# Antibody Fv variants against a transcription elongation factor

The target was a transcription elongation factor from Pseudomonadota.

Target sequence: MIDKSHLRETMLALTEAELAQAHESYERFLAEARLDRSETVEKGQQAQAESAAELAHAFDDLEHKAEAKIEALKSLDFGPKTEVEPGAAVRFGDRFIVIGVSTNEFTCQGHSFVGVSPSAPIYTAIEGKVAGETCEFRGREIHIQEVF

Starting Fv, with heavy chain (HC) and light chain (LC) each numbered sequentially: VH: EVQLQESGPSLVKPSQTLSLTCSVTGDSVTSNIWSWIRKFPGNKLEYMGYIKKSGSTYYHPSLKSRISITRDTSKNQYYLQLNSVTTEDTATYYCARDDGEYWGQGTSVTVSS VL: DIVLTQSPATLSVTPGDSVSLSCRASQSIEIALHWYQQKSHESPRLLIKYTFIRESGIPSRFSGSGSGTDFTLSINSVETEDFGMYFCQQDNSDPLTFGGGTKLEIK

A model of the two together, with the target as the first chain:
């Protein structure tokens, strides 16, 4: 039996690691984007600084997305579910998805999970379904074995 | 038991229209989503577009101005029309059920003067 | 457009070896990644749908894993019939796109 409180904690830890990595990268490239205005700036240094600024902006966006995921995870109801909705875990064979936020594949209590956003097309295809149902997305059949 | 077969010309001159037919047996052109996919020299695959169960279509943005996908429910066929072809349209063309489970054999089309 | 980058471009192995083929997406596609095999003079054949669901009739030596931007097709103990091209394909976002392919060939 899978303990959904451990599942939430694992997903939070993964997403907090994403946040920390994005923040570290942001700070690094922000520092590279800065030029010492008291010295002569060469054309190559300006181009490198501009490239670093673009990367810093990209990592700032990733940081904000990770923060939003953390808030979403904290607000989700991970209580038992009988149909596919946010906070549910859904089994397909020996693999699971969790509806909540996107994650990389991870292991929890000996089982493989992937977090999936409710905005993902795959969620739209399975939303509201129950264990034992077959549904389809773009003609491909999906057999839902468990929902919890 | 589902089978798809492409038919049409193997050689088309530049600026002409390429017209291909996919004949479907064992399934209905109104019961699934049906697509056209092409493979360029060098093994690059491009998803050209599809026709939905409703009859409405989706086309790749780069092709939208010159592609048309239609069907004939009485013949159980669907069609690709690609206008104003150039040598860059030389490829093997596949019809396929959009779930990826059934494909035609492919038909090689060369665009050359 | 979502770009799928497959690596390696060519993988030379002996029957019985186990191999992994990589597909990387330019942005997250969740689990909407599918794997195809295409042998010489044949049409593509769907192997794996939604990252890890084997299509009916596909041998258990094929398996898929990954999520988001990093995906792997694994072939456990390659058989002579497995040599050919392998493509990944995404349907998370239009336009639907394919990877550039990995050629699996005999050493």
């Amino acid at each position: 039996m899978i303990d959904k409180s451990h599942l939430r904690e694992t997903m939070l830890a993964l997403t907090e690691a994403e946040l920390a990595q994005a923040h570290e990268s942001y700070e690094r490239f922000l520092a590279e984007a800065r030029l010492d205005r008291s010295e002569t700036v060469e054309k190559g240094q300006q181009a490198q600084a501009e490239s670093a600024a673009e990367l810093a902006h990209a990592f700032d966006d990733l940081e904000h997305k990770a923060e939003a995921k953390i808030e979403a995870l904290k607000s989700l109801d991970f209580g038992p579910k009988t149909e596919v909705e946010p906070g549910a875990a859904v089994r397909f064979g020996d693999r699971f998805i969790v509806i909540g936020v996107s994650t990389n594949e991870f292991t929890c209590q000996g089982h493989s999970f992937v977090g999936v956003s409710p905005s993902a097309p795959i969620y739209t295809a399975i939303e509201g379904k129950v264990a034992g149902e077959t549904c389809e997305f773009r003609g491909r059949e999906i057999h839902i074995q468990e929902v919890f | 038991e589902v089978q798809l077969q492409e038919s049409g010309p193997s050689l088309v001159k530049p600026s002409q229209t390429l017209s291909l037919t996919c004949s479907v047996t064992g399934d209905s052109v109104t019961s699934n989503i049906w697509s056209w996919i092409r493979k360029f020299p060098g093994n690059k695959l491009e998803y050209m577009g599809y026709i939905k169960k409703s009859g409405s279509t989706y086309y790749h943005p780069s092709l939208k101005s010159r592609i048309s996908i239609t069907r004939d429910t009485s013949k159980n066929q669907y069609y690709l029309q690609l206008n104003s072809v150039t040598t860059e349209d030389t490829a093997t063309y596949y019809c396929a059920r959009d779930d990826g489970e059934y494909w035609g054999q492919g038909t090689s089309v060369t665009v050359s003067s | 457009d979502i770009v799928l980058t497959q690596s390696p471009a060519t993988l030379s192995v002996t029957p019985g070896d186990s191999v992994s083929l990589s597909c990387r997406a330019s942005q997250s596609i969740e689990i909407a990644l599918h794997w195809y095999q295409q042998k010489s003079h044949e049409s593509p054949r769907l192997l794996i749908k939604y990252t890890f669901i084997r299509e009916s009739g596909i041998p258990s030596r094929f398996s898929g894993s990954g999520s988001g931007t990093d995906f792997t097709l694994s072939i456990n103990s390659v058989e002579t019939e497995d040599f050919g091209m392998y493509f990944c394909q995404q349907d998370n976002s239009d336009p639907l796109t394919f990877g550039g392919g990995t050629k699996l060939e005999i050493k």

All structures and effects on binding were computed, and none was measured experimentally.

## LC D91Y

LC D91, in CDR-L3, lay against target R138 and formed a salt bridge with target R140. With D91Y, the predicted association deteriorated sharply, and the starting Fv remained the working design. The variant could not be placed reliably on the target, probably because a bulky, neutral ring had replaced the charge paired with R140.

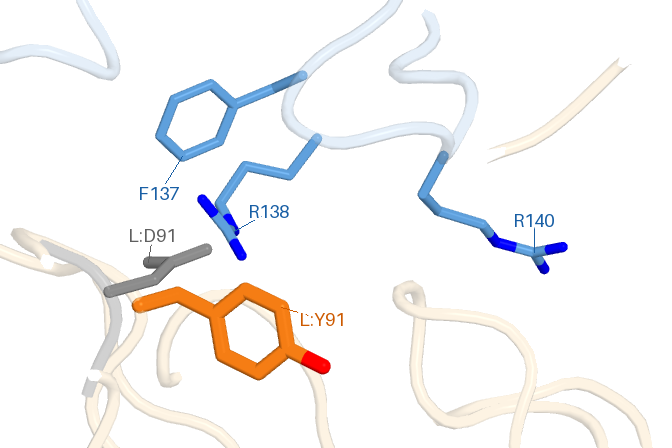
LC D91Y near target F137, R138 and R140, with the old side chain in gray, the new one in orange and target residues in blue. Throughout, dashed lines are the polar contacts of just the one model drawn; the text follows the consensus of the predictions, so the two can differ.

## LC Y50H

LC Y50, in CDR-L2, contacted target I122, F137, R140 and I142 and hydrogen-bonded to the F137 backbone. Y50H was predicted to strengthen binding and entered the working design.

Histidine lost target I122 and bonded to the backbone of target E141 instead of F137, while LC K49 lost its own bond to E141. LC H34 gained a hydrogen bond to target R140, LC E30 reached target V116, and HC Y50 eased off target R138. The smaller ring may have let neighboring residues settle more favorably around R140.

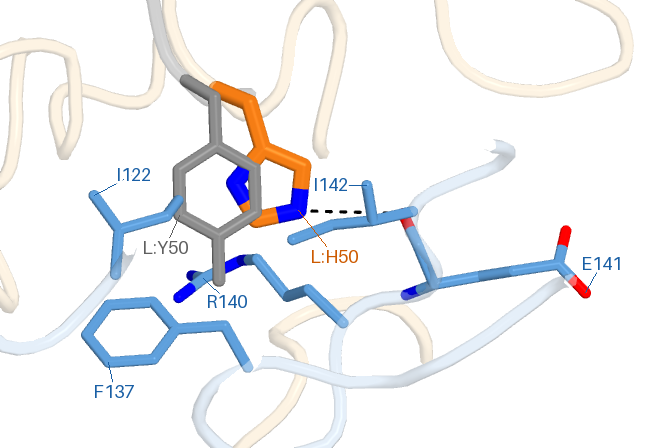
LC Y50H with target I122, F137, R140, E141 and I142.

## LC D91Y on the Y50H background

In this background, LC D91 made a backbone hydrogen bond to target R138, alongside its packing there and its salt bridge to target R140. Against the target, the D91Y variant was predicted to perform far worse than the working design and was dropped. Again no dependable complex emerged, suggesting that the site still needed a small acidic side chain.

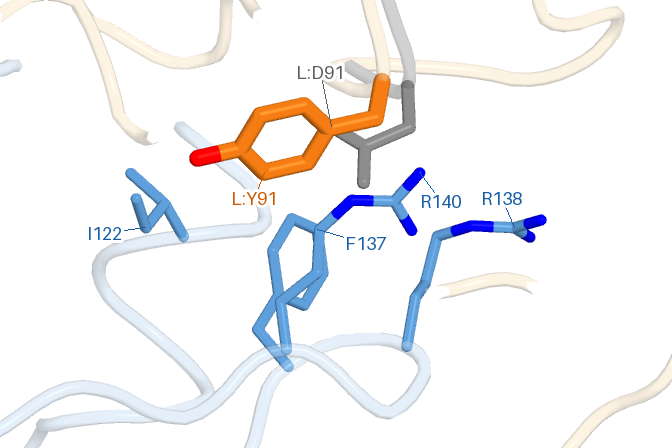
LC D91Y with target I122, F137, R138 and R140.

## LC K49Y

The framework residue LC K49 rested against target R140. Within the binder, the K49Y edit decreased predicted affinity and was not kept. Tyrosine preserved that contact, but LC H50 lost its hydrogen bond to the target E141 backbone. The ring may have disturbed its neighbor while adding nothing in return.

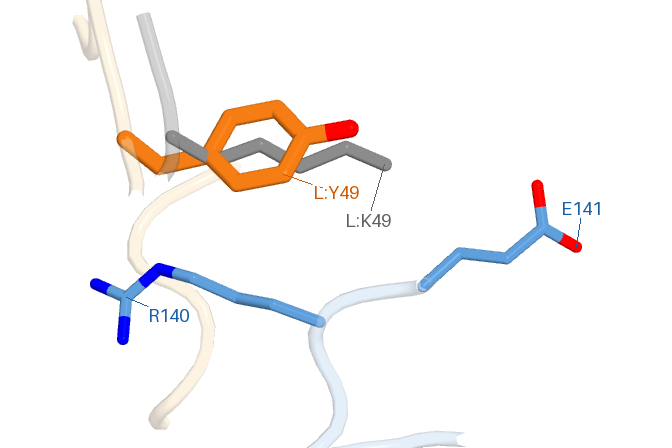
LC K49Y beside target R140 and E141.

## LC N92L

LC N92, in CDR-L3, only grazed target P121. Compared with the working design, N92L gave much weaker predicted binding and was discarded. No reliable binding mode was found, and the marginal original contact did not explain so large a loss.

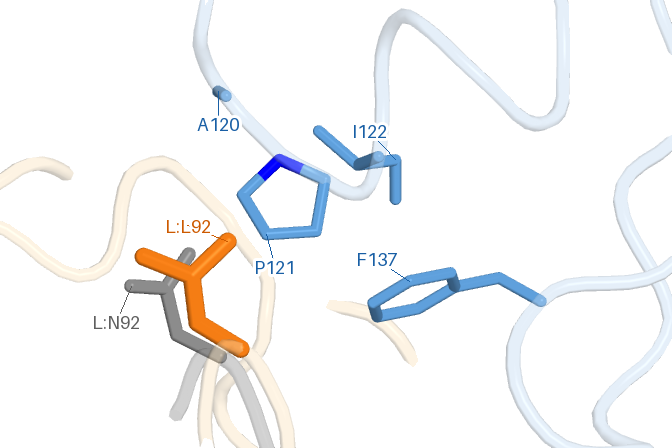
LC N92L overlaid on the working design's pose, with target A120, P121, I122 and F137.

## HC G100M + LC I53A + LC D94F + LC L96I

LC I53 contacted target F92, and LC D94 formed a salt bridge with target R138. HC G100 and LC L96 lightly brushed target R140 and R138, respectively. The computed effect of the four edits on affinity was strongly detrimental, and none was retained.

The variant's position on the target was uncertain. Removing the salt bridge and shortening the side chain beside F92 were plausible causes, but the edits could not be judged separately.

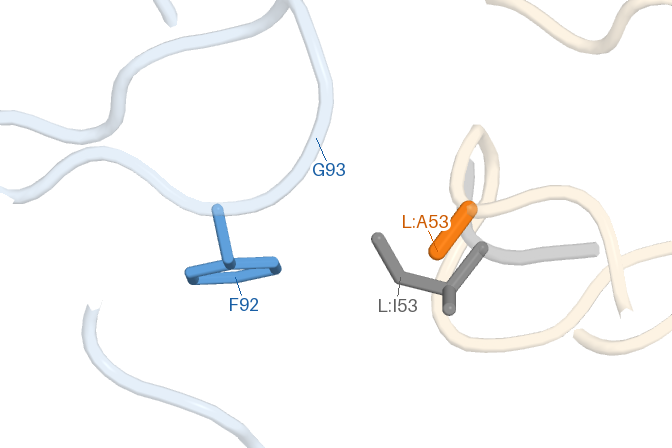
LC I53A beside target F92 and G93.

## LC E30Q

LC E30, in CDR-L1, hydrogen-bonded to target S102 and touched target V116 and A120. With E30Q, the modelled association worsened greatly, so glutamate stayed. The variant yielded no trustworthy complex. Because glutamine is nearly the same size, the loss pointed to the carboxylate's charge or its ability to accept hydrogen bonds.

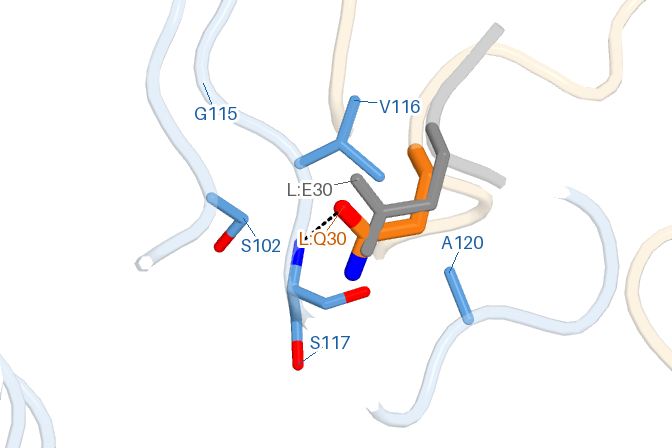
LC E30Q with target S102, V116, S117 and A120.

## HC Y50R + LC D91E + LC D94S + LC L96Y

LC D91 and LC D94 formed salt bridges with target R140 and R138, respectively, while HC Y50 and LC L96 sat at the edge of R138. Together, these edits were expected to weaken binding severely and were set aside.

No bound arrangement could be assigned with confidence. The set removed one acid, lengthened another, and added positive charge and bulk near two target arginines, any of which could have contributed.

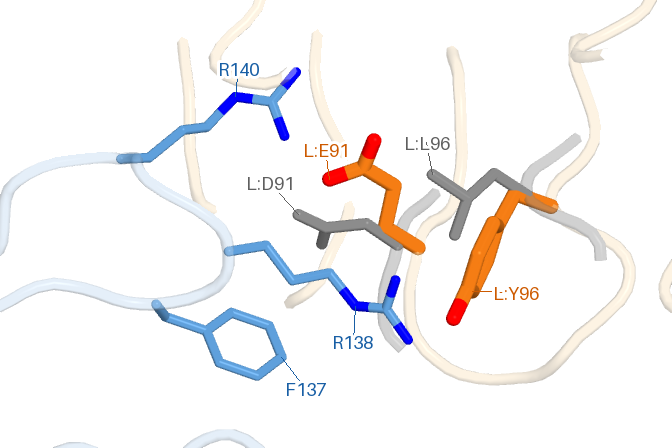
LC D91E + LC L96Y overlaid on the working design's pose, with target F137, R138 and R140.

## LC H50E

LC H50 lay against target F137, R140 and I142 and bonded to the target E141 backbone. The H50E variant performed far worse than the working design in the prediction and was rejected. Its contacts could not be resolved. Although R140 offered a positive charge nearby, the hydrophobic F137 and I142 probably suited a histidine or tyrosine ring better than a carboxylate, which is costly to bury.

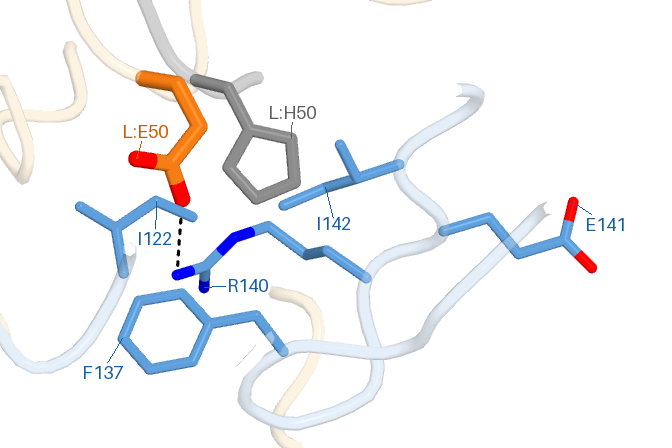
LC H50E with target I122, F137, R140, E141 and I142.

## HC K53Y + HC D98E + LC H50Y + LC D94E

HC K53 made glancing contact with target E136, as did HC D98 with target R138 and R140. LC H50 sat among target F137, R140 and I142, and LC D94 paired with target R138. The combined edits greatly decreased predicted affinity, leaving the working design unchanged.

The model gave no dependable placement. Tyrosine at LC 50 had been accommodated in the starting Fv, so the lengthened acids or HC Y53 were likelier causes, although none was tested alone.

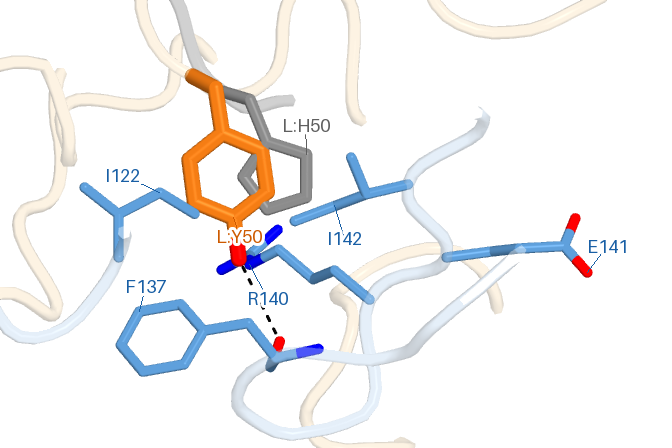
LC H50Y with target I122, F137, R140, E141 and I142.

## LC F52W

LC F52, in CDR-L2, rested against target R95. Relative to the working design, F52W gave stronger predicted binding and was carried forward.

Tryptophan spanned target F92, R95, I97 and V114 and hydrogen-bonded to the F92 backbone. LC H50 also reached F92, while HC D99 lost contact with target G139. The indole probably helped by covering more of this largely hydrophobic strand surface and supplying an NH donor that phenylalanine lacks.

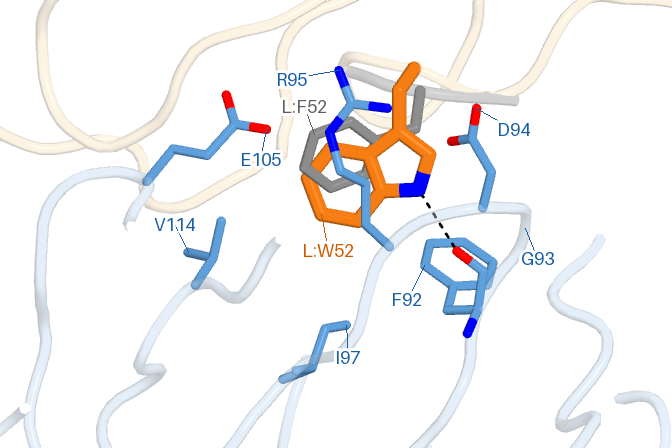
LC F52W with target F92, R95, I97 and V114 among the surrounding residues.

## LC W52R

LC W52 covered target F92, R95, I97 and V114 and bonded to the F92 backbone. The expected effect of W52R on affinity was highly detrimental, and tryptophan was retained. No credible complex was obtained. Arginine can also donate hydrogen bonds, but it presumably lacked the aromatic surface this patch favored and may have repelled target R95.

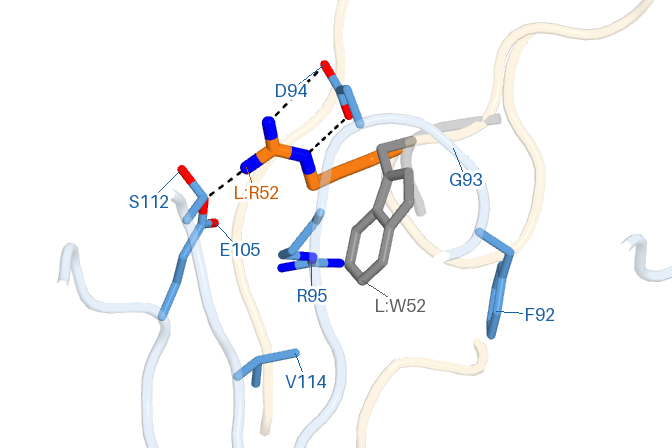
LC W52R near target F92, R95, E105 and V114.

## LC A32T

LC A32, in CDR-L1, scarcely reached target F137. With A32T, the predicted association improved, and this variant became the working design. Threonine packed against target I122 and F137, although LC H50 lost its bond to the target E141 backbone. The somewhat larger side chain likely filled space beside the two hydrophobic residues, outweighing that loss.

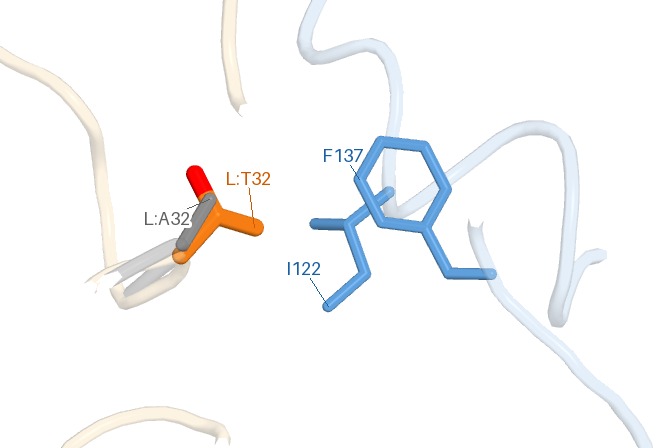
LC A32T beside target I122 and F137.

## HC K52D + HC K53R + LC T32P + LC H50Y

HC K52 had no persistent target contact, and HC K53 only skimmed target E136. LC T32 touched target I122 and F137, while LC H50 touched target F92, R140 and I142. The combination was predicted to strengthen binding, and all four edits were adopted.

HC R53 formed a salt bridge with target E136, HC D52 still had no steady partner, and LC P32 kept threonine's contacts. The restored LC Y50 added packing against target I122 and F137, plus hydrogen bonds to the F137 and R140 backbones. LC E30 exchanged target S102 and V116 for a bond to the S117 backbone, LC I31 shifted from target F92 to V116, and LC S67 gained a hydrogen bond to target N104.

The salt bridge and broader tyrosine contacts were plausible contributors, but no edit was isolated. Since histidine had earlier outperformed tyrosine, the preference at LC 50 may have depended on its neighbors.

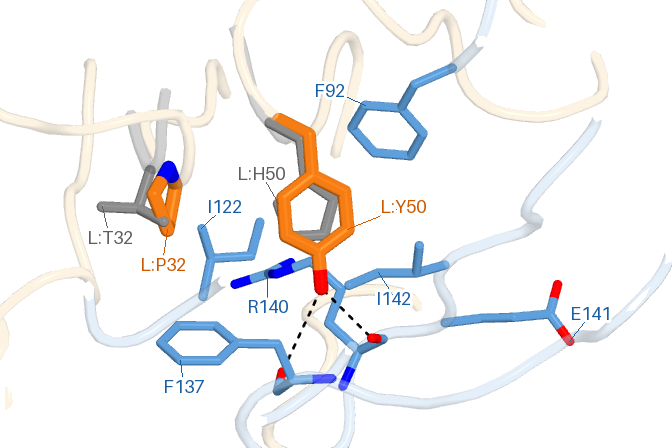
LC H50Y + LC T32P with target F92, I122, F137, R140 and I142.

## LC Q89W

LC Q89, in CDR-L3, hydrogen-bonded to target R140. The Q89W variant was computed to perform worse than the working design and was not adopted.

Tryptophan replaced the hydrogen bond with packing, and LC Y50 lost its bond to the target F137 backbone. HC D98 gained a backbone bond to target R140, and LC I31 regained target F92. These gains apparently did not compensate for losing a compact hydrogen-bond acceptor beside the arginine.

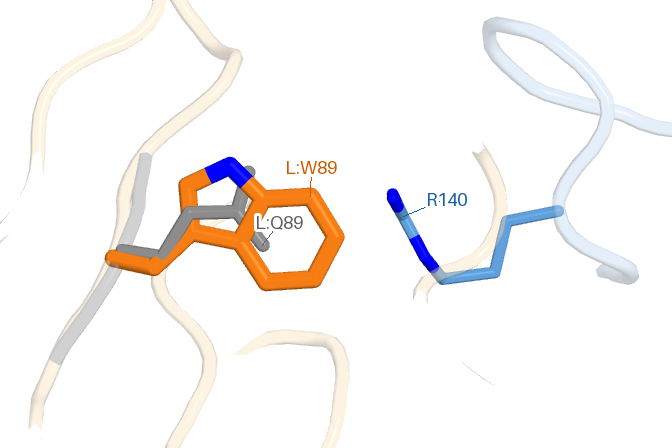
LC Q89W beside target R140.

## LC I53V

LC I53, in CDR-L2, leaned against target F92. I53V and the working design were about equivalent in predicted affinity, and isoleucine was kept. Valine maintained the contact, while LC I31 picked up target F92 and I97. A slightly shorter branched side chain therefore seemed sufficient.

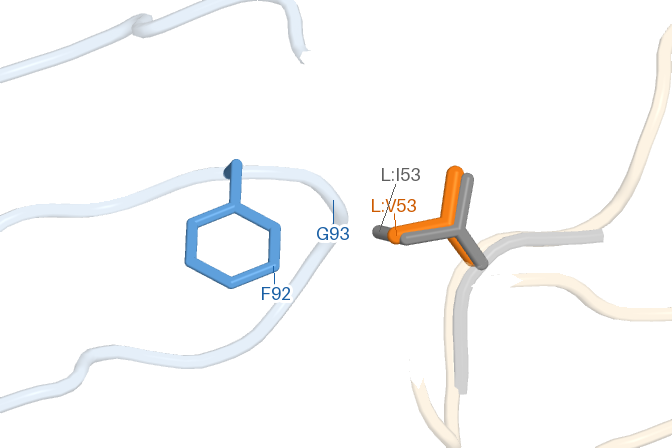
LC I53V beside target F92 and G93.

## HC K52D + HC K53R + LC A32P + LC F52W

The best design carried these four net edits, with LC 50 returned to its original tyrosine. It was predicted to bind far better than the starting Fv, and its interface was modelled with confidence.

Final sequence: VH: EVQLQESGPSLVKPSQTLSLTCSVTGDSVTSNIWSWIRKFPGNKLEYMGYIDRSGSTYYHPSLKSRISITRDTSKNQYYLQLNSVTTEDTATYYCARDDGEYWGQGTSVTVSS VL: DIVLTQSPATLSVTPGDSVSLSCRASQSIEIPLHWYQQKSHESPRLLIKYTWIRESGIPSRFSGSGSGTDFTLSINSVETEDFGMYFCQQDNSDPLTFGGGTKLEIK

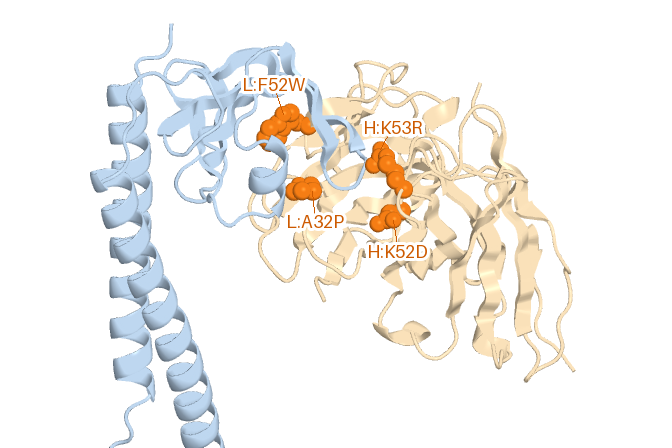
The whole final complex, with the target in pale blue, the binder in pale orange and side chains that differ from the start as orange spheres.

Overall, the predictions favored an interface carried mainly by the light chain, with acidic and polar partners for two target arginines. LC D91 and LC D94 formed salt bridges to target R140 and R138, respectively, and LC H34 and LC Q89 hydrogen-bonded to R140. Glutamate was preferred at LC 30, and HC R53 complemented target E136, although its individual value was untested.

The target's hydrophobic surfaces favored tryptophan at LC 52, against target F92, I97 and V114, and tyrosine or histidine at LC 50. Compact threonine or proline at LC 32 fitted target I122 and F137, and either isoleucine or valine served at LC 53.

The predictions argued against large aromatics at LC 49, 89 and 91 around target R140, against glutamate at LC 50 or arginine at LC 52, and against neutralizing LC E30. They also disfavored leucine in place of LC N92, despite that residue's minimal contact with the target.